# Fitting a minibinder to the strand edge and helices of a phage protein

A strand edge offers backbone hydrogen bonds, which demand precise geometry, while nonpolar helix surfaces call for side chains of matching shape. The site on this HK97 gp10 family protein, from an uncultured Caudovirales phage, combines the two, and an 84-residue minibinder has to satisfy both at once.

Target sequence: MKKLLTAIQKAAADTASFVEHDIRRSALAHGWDKDVVANTHVSYEGGDFKVHTSPEHASRAFVHEYGNEATRPTAVIRKYNNNPGKASEAFVTHLQHHMRGK

Starting binder: SESELSEGENGEIARIPFFVKMLRQNPDAYEDFKEALKELENEEFEDEEERKAFEEFKENLRAFERWKARGGEEEEEEEEEEEE

Structure prediction before any mutation:
């Protein structure tokens, strides 16, 4: 069963990479600054995908996602969170692959 | 809201809950993982990363079980256009 734990972690990391690419693509399409997008990453942590940037980009990323008094939110991450099927399908596929020892 | 994980000090913008949501979509996987947990509790993990992975796995299964105990409600359903 330690094989299952390893496979879960590998599948989650593969899925985080998939989610990162999807989020970056959507962020560009919704007008996030390119340097903010280039510094936006997704990692798997504690059962969640953590979407994060370098500290110097965080303030702009936050305004892009959540908006402020002058700026409408793009809600890129929230919209992705509302569509869980793509990430789940990717995870199951990757998990099955890793369980077969590939 | 704004509110809060906002601080940019660690650079985190948001978290997307995943493992629990994946279990909601795949109940057969939950049963398999529950069986795996029983076997893994008898293991000794000498590698710190493996031990962390085990504790994370266990905590995620407990979180799913708490969701089921609440009646399996919807956290994602309603168009909640705000937060995280």
């Amino acid at each position: 069963m330690k094989k299952l734990l390893t496979a879960i972690q590998k599948a989650a990391a593969d899925t985080a990479s998939f989610v990162e690419h999807d989020i970056r693509r959507s962020a560009l399409a919704h007008g996030w600054d390119k340097d903010v997008v280039a510094n936006t990453h997704v990692s798997y942590e504690g059962g969640d995908f953590k979407v994060h940037t370098s500290p110097e980009h965080a303030s702009r990323a936050f305004v892009h996602e959540y908006g402020n008094e002058a700026t409408r939110p793009t809600a890129v991450i929230r919209k992705y969170n509302n569509n869980p099927g793509k990430a789940s399908e990717a995870f199951v596929t990757h998990l099955q692959h890793h369980m077969r020892g590939k | 809201s704004e509110s809060e994980l906002s601080e940019g000090e660690n650079g985190e913008i948001a978290r997307i809950p995943f493992f629990v949501k994946m279990l909601r979509q795949n109940p057969d996987a939950y049963e398999d993982f529950k069986e795996a947990l029983k076997e893994l509790e008898n293991e000794e993990f000498e590698d710190e990363e493996e031990r962390k992975a085990f504790e994370e796995f266990k905590e995620n299964l407990r979180a799913f079980e708490r969701w089921k105990a609440r009646g399996g409600e919807e956290e994602e359903e309603e168009e909640e256009e705000e937060e995280e």

Binding effects are judged in silico, so structures and outcomes alike are computed, not measured. All mutations are in the binder, and each mutant is built on and compared with the working design, the best so far.

## The paired strand and the adjoining helix

The mutant Ile13→Met, Ile16→Val, Leu40→Glu scores below the starting design. Met13 keeps most of isoleucine's contacts, but the shorter Val16 no longer reaches the target's Val51 and Ile77. Glu40, on the binder's second helix, lets go of the target's Lys2 and Leu5. Lost nonpolar packing is a plausible cause.

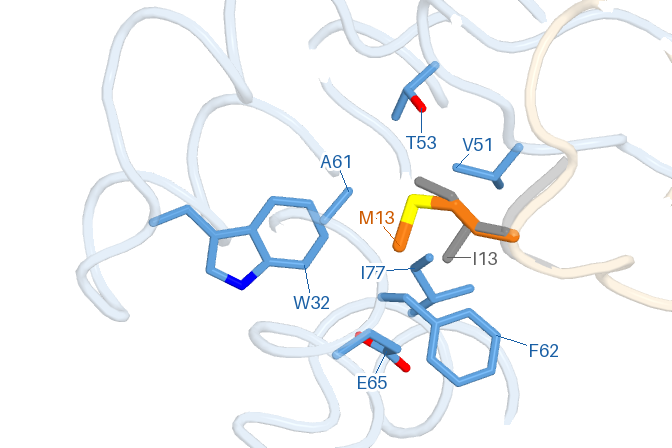
Ile13→Met near the target's Trp32, Val51 and Ile77, with the old side chain gray, the new one orange and target residues blue. Throughout, dashed lines are the polar contacts of just the one model drawn; a bond that most other predictions lack is treated as absent in the text.

Arg15→Tyr, Phe19→Gln and Glu56→Leu together underperform badly in silico. Tyr15 cannot form arginine's salt bridges to the target's Glu45 and Asp48. Gln19, in the first helix, loses phenylalanine's packing on target Ile8 and its backbone bond to target Gly47, while Leu56 still meets target Gly46. Either loss could be costly.

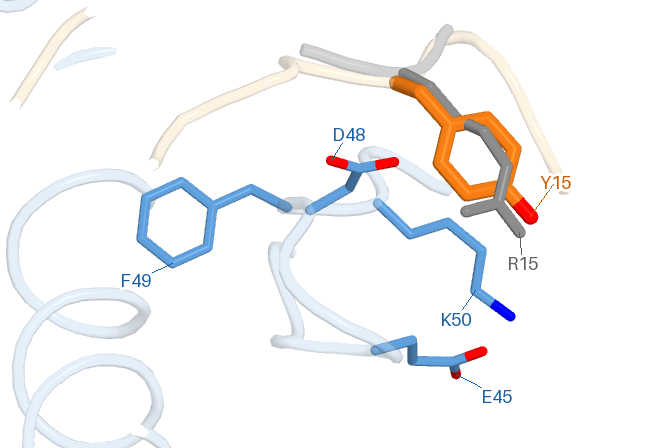
Arg15→Tyr beside the target's Glu45, Asp48 and Lys50.

With Leu5→Lys, Phe19→Val and Phe45→Tyr, the binder scores far below the working design. Phe19 had rested on the target's Ile8 and Gly47, and Phe45 on its Lys2 and Leu5. The mutant's placement is too uncertain for new contacts to explain the result.

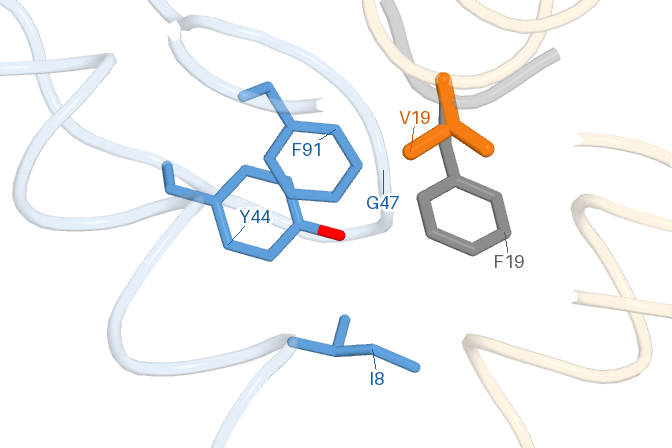
Phe19→Val with the target's Ile8, Tyr44, Gly47 and Phe91.

Gly11→Phe, Phe33→Tyr and Asn60→Val also underperform in silico. Phe11 adds packing on the target's Pro55 and Ala58, and Val60 stays peripheral. Tyr33, however, leaves the target's Leu4, Ile8 and Leu95, a greasy patch that may suit a hydroxyl poorly. The binder's Lys21 also loses its hydrogen bonds to target Asn81.

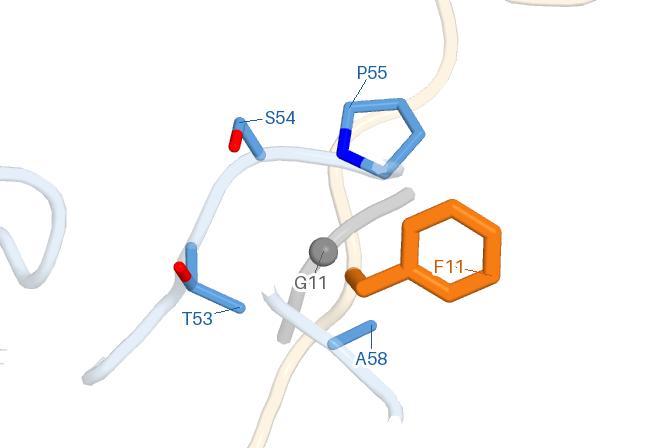
Gly11→Phe next to the target's Thr53, Pro55 and Ala58.

## The strand pocket and the nearby helical faces

The pair Ile13→Val and Asp32→Phe scores above the starting sequence and becomes the working design. Val13 packs less widely but keeps its backbone bonds to the target's Val51 and Tyr66. In the second helix, Phe32 replaces an unengaged charge with a ring against target Met1 and Leu4, which may account for the gain.

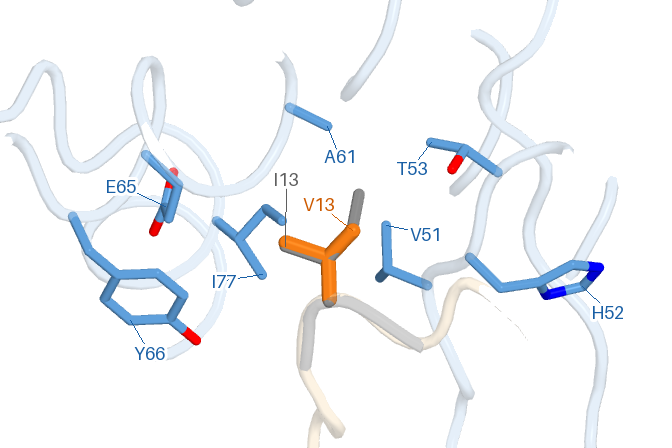
Ile13→Val among the target's Val51, Glu65, Tyr66 and Ile77.

Ala14→Trp, Phe19→Met and Ala29→Tyr outperform that design in silico and are carried forward. Where alanine packed only on target Ile77, Trp14 fills a pocket of the target's Trp32, Val51, Ala61, Glu65, Tyr66 and Ile77, and hydrogen-bonds to Tyr66. The binder strand shifts, with Glu12 taking over from Gly11 in pairing with target Thr53.

Met19 keeps the backbone bond to target Gly47 and reaches target Tyr44 and Phe91. Tyr29 adds packing on target Val92 and Leu95 and a hydrogen bond to Gln96. All three could contribute.

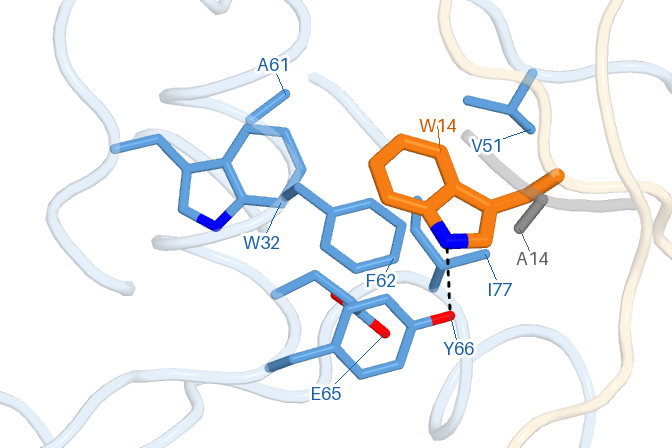
Ala14→Trp surrounded by the target's Trp32, Val51, Tyr66 and Ile77.

The mutant Glu9→Asp, Glu12→Leu, Glu59→Arg scores above the working design and replaces it. Leu12 retains the backbone bond to target Thr53 and extends the packing from target Ala58 to Ala61 and Phe62, nonpolar neighbors better matched to leucine than to a carboxylate. It is the likeliest contributor, since Asp9 only grazes the target and Arg59 makes no lasting contact.

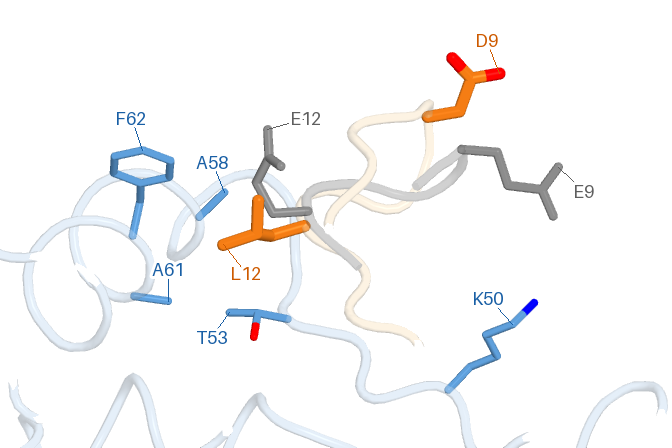
Glu12→Leu and Glu9→Asp, with the target's Thr53, Ala58, Ala61 and Phe62.

## Around the target's N-terminal helix

Gly11→Ser with Glu50→Gln scores about level with the working design, which stays unchanged. Both positions had been marginal. Ser11 now touches target Pro55, and Gln50 hydrogen-bonds to target Thr6 and the Lys2 backbone. Such bonds may merely replace bonds to water.

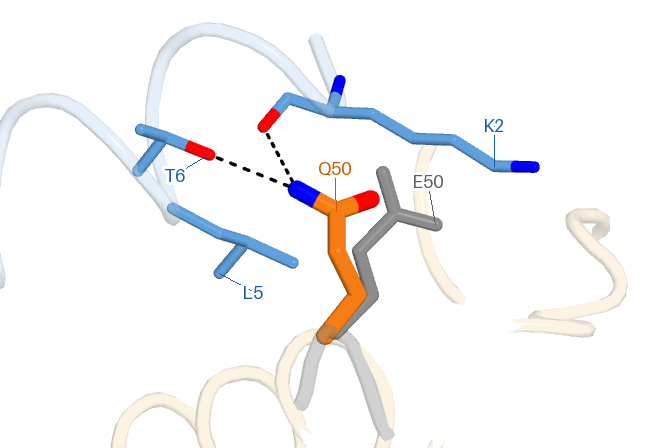
Glu50→Gln near the target's Lys2, Leu5 and Thr6.

Pairing Glu50→Gln with Ala63→Lys likewise makes little difference in silico, and neither is kept. Gln50 again finds the backbone of target Lys2, while Lys63, like the alanine before it, stays clear of the target.

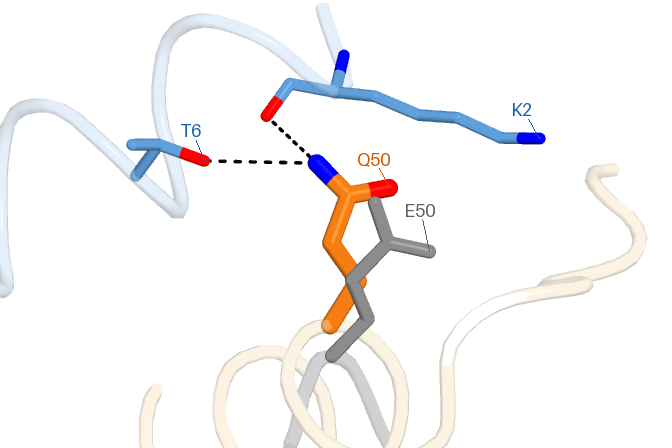
Glu50→Gln with the target's Lys2 and Thr6.

Glu2→Asp and Phe32→Tyr perform on a par with the working design and are set aside. Asp2 gives up a faint contact with target Asn81. Tyr32 keeps a ring on target Leu4 and also meets Met1, suggesting that this position accepts either aromatic.

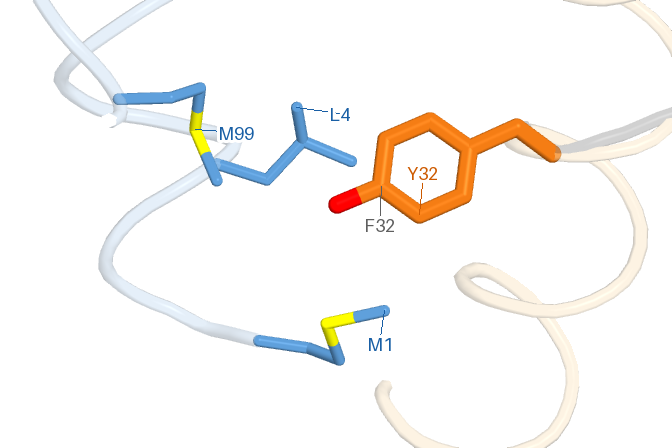
Phe32→Tyr beside the target's Met1, Leu4 and Met99.

## Along the strand and its helical supports

Leu12→Trp, Val13→Met and Glu56→Trp score below the working design. Trp12 loses target Ala61 despite its size, while Met13 lies on target Lys50 and His52 as valine did. In the third helix, Trp56 forfeits glutamate's hydrogen bonds to target Gln9 and Tyr44. The binder's Ile16 also slips off target Val51 and Ile77, so the added bulk may disturb the fit.

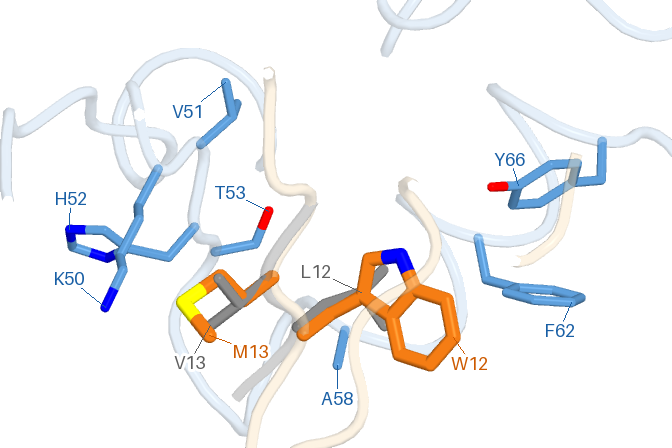
Leu12→Trp and Val13→Met along the target's Lys50, His52, Ala58 and Phe62.

The combination Gln25→Lys, Phe45→Pro, Phe54→Trp underperforms by a wide margin in silico. Lys25 drops glutamine's hydrogen bond to target Ser88, and Pro45 abandons the ring's packing on target Lys2 and Leu5. Trp54 still covers that leucine, but the binder's Ile16 and Lys21 lose contacts. The damage may come from several places.

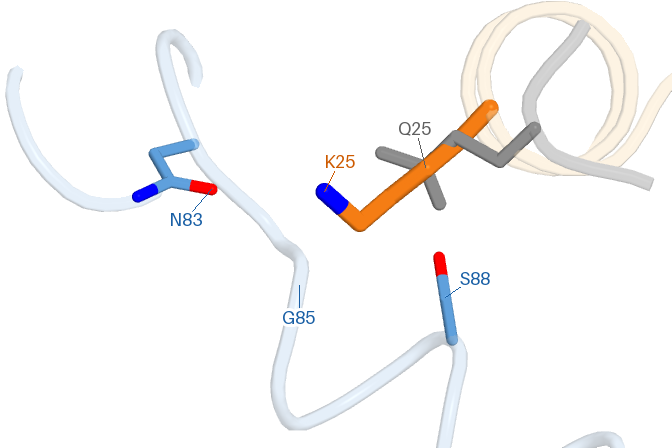
Gln25→Lys near the target's Asn83, Gly85 and Ser88.

Asn10→Leu, Trp14→Gly and Phe57→Met score far below the working design. Gly14 vacates the pocket, and the binder rearranges so that the formerly peripheral position 10 occupies it, pulling Leu12 off target Thr53, Ala58 and Phe62. Met57 keeps target Ile8 but loses Leu4 and Leu5. Leu10 apparently cannot make up for these losses.

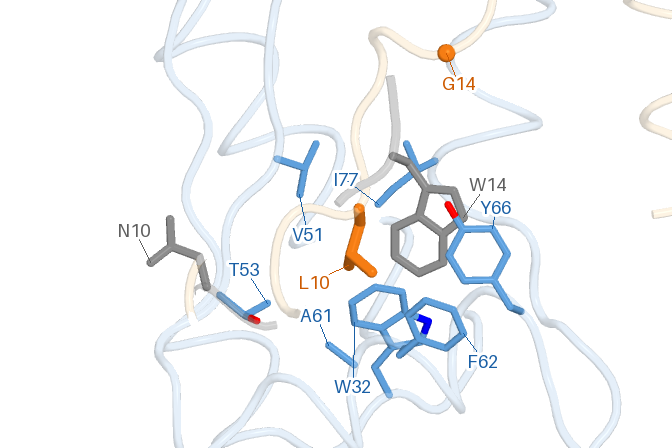
Trp14→Gly and Asn10→Leu near the target's Trp32, Val51 and Tyr66, with the old binder overlaid on the new pose.

For Ser1→Asp, Ala36→Thr and Glu82→Ile, the result is also far below the working design. Asp1 loses a backbone bond to target Asn81, and Ile82 remains unengaged. Thr36 presses on target Leu4, which alanine only brushed, while the binder's Phe33, Leu40 and Glu44 each shed a contact. The branched threonine may crowd this helix face, though the contacts do not fully explain so large a drop.

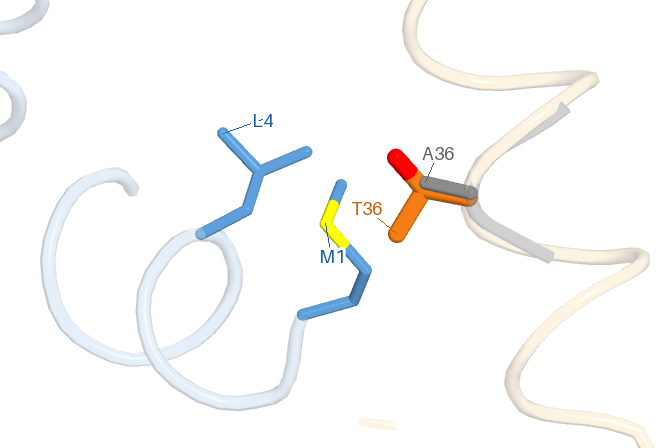
Ala36→Thr facing the target's Met1 and Leu4.

## The rim of the site

Leu5→Tyr, Glu39→Lys and Glu44→Gln score much like the working design and are not retained. Each keeps its predecessor's role: Tyr5 lies on target Phe62 and Tyr66, Lys39 on target Met1, and Gln44 bonds through its backbone to target Lys2. None of these contacts requires a particular charge.

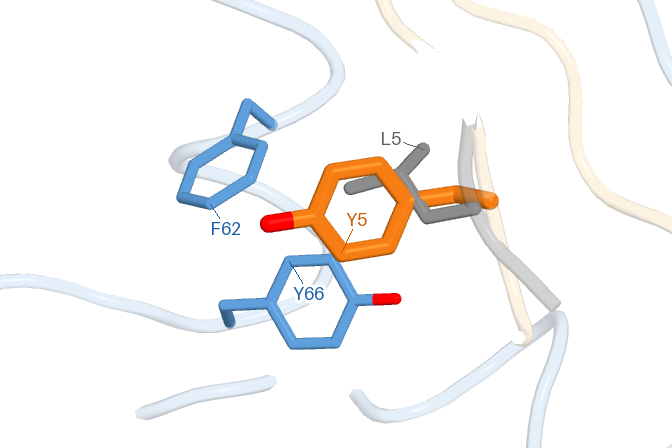
Leu5→Tyr against the target's Phe62 and Tyr66.

Leu5→Lys with Gly11→Glu neither outperforms nor underperforms in silico, so the working design stands. Lys5 leaves target Phe62 and Tyr66, while Glu11 gains a hydrogen bond to target His52 and packing on Pro55. The changes may cancel, or both may be minor.

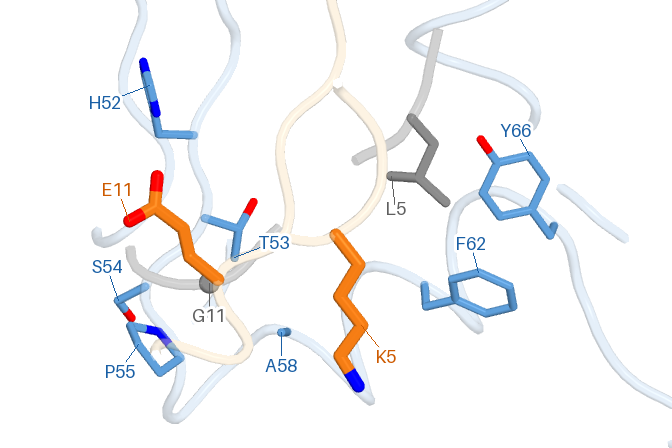
Gly11→Glu and Leu5→Lys, with the target's His52, Pro55, Phe62 and Tyr66.

Arg15→Asn, Lys21→Arg and Asn60→Phe score about even with the working design and are not adopted. Asn15 trades the salt bridge to target Asp48 for hydrogen bonds to Asp48 and Lys50, so a neutral polar group seems adequate here. Arg21 preserves lysine's bonds to target Asn81, and Phe60 remains at the margin.

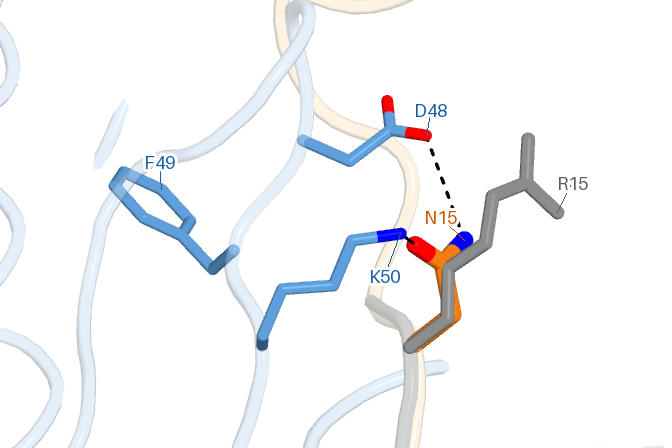
Arg15→Asn beside the target's Asp48, Phe49 and Lys50.

## The whole interface

The best design carries Glu9→Asp, Glu12→Leu, Ile13→Val, Ala14→Trp, Phe19→Met, Ala29→Tyr, Asp32→Phe and Glu59→Arg. It scores far above the start, with a confidently predicted interface.

Final binder: SESELSEGDNGLVWRIPFMVKMLRQNPDYYEFFKEALKELENEEFEDEEERKAFEEFKRNLRAFERWKARGGEEEEEEEEEEEE

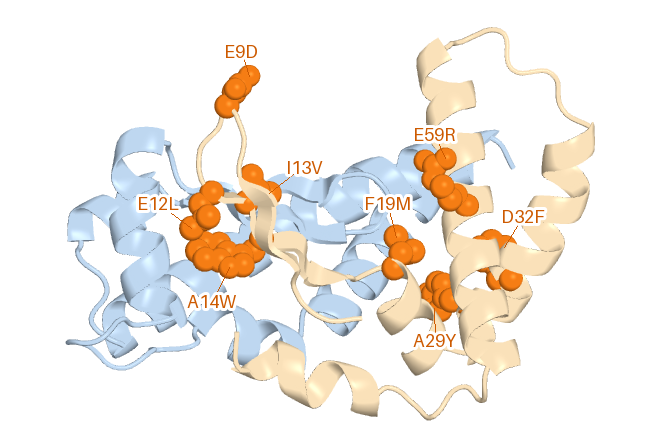
The final complex, with the target pale blue, the binder pale orange and side chains that differ from the start as orange spheres.

The predictions favor a binder strand that pairs with the target's Phe49, Val51 and Thr53 and presents well-fitted nonpolar side chains: leucine at 12, tryptophan at 14 and isoleucine at 16. Just beyond it, the binder's Phe18 and Met19 bond to target Gly47 and cover Phe91. On the helical side, they favor aromatics at binder positions 29, 32, 33, 45 and 57, plus Leu40, against the target's N-terminal helix and its Val92 and Leu95. Polar partners suit binder positions 15, 21, 25 and 56, which face target Asp48, Asn81, Ser88 and Tyr44, respectively.

Because mutations came in groups, individual roles remain inferences. With that caution, the predictions argue against emptying the Trp14 pocket, shortening Ile16, enlarging Leu12 or Ala36, placing glutamine or valine at 19, and replacing Phe33 or Phe45. Extra hydrogen bonds at the rim bring no evident gain in predicted binding.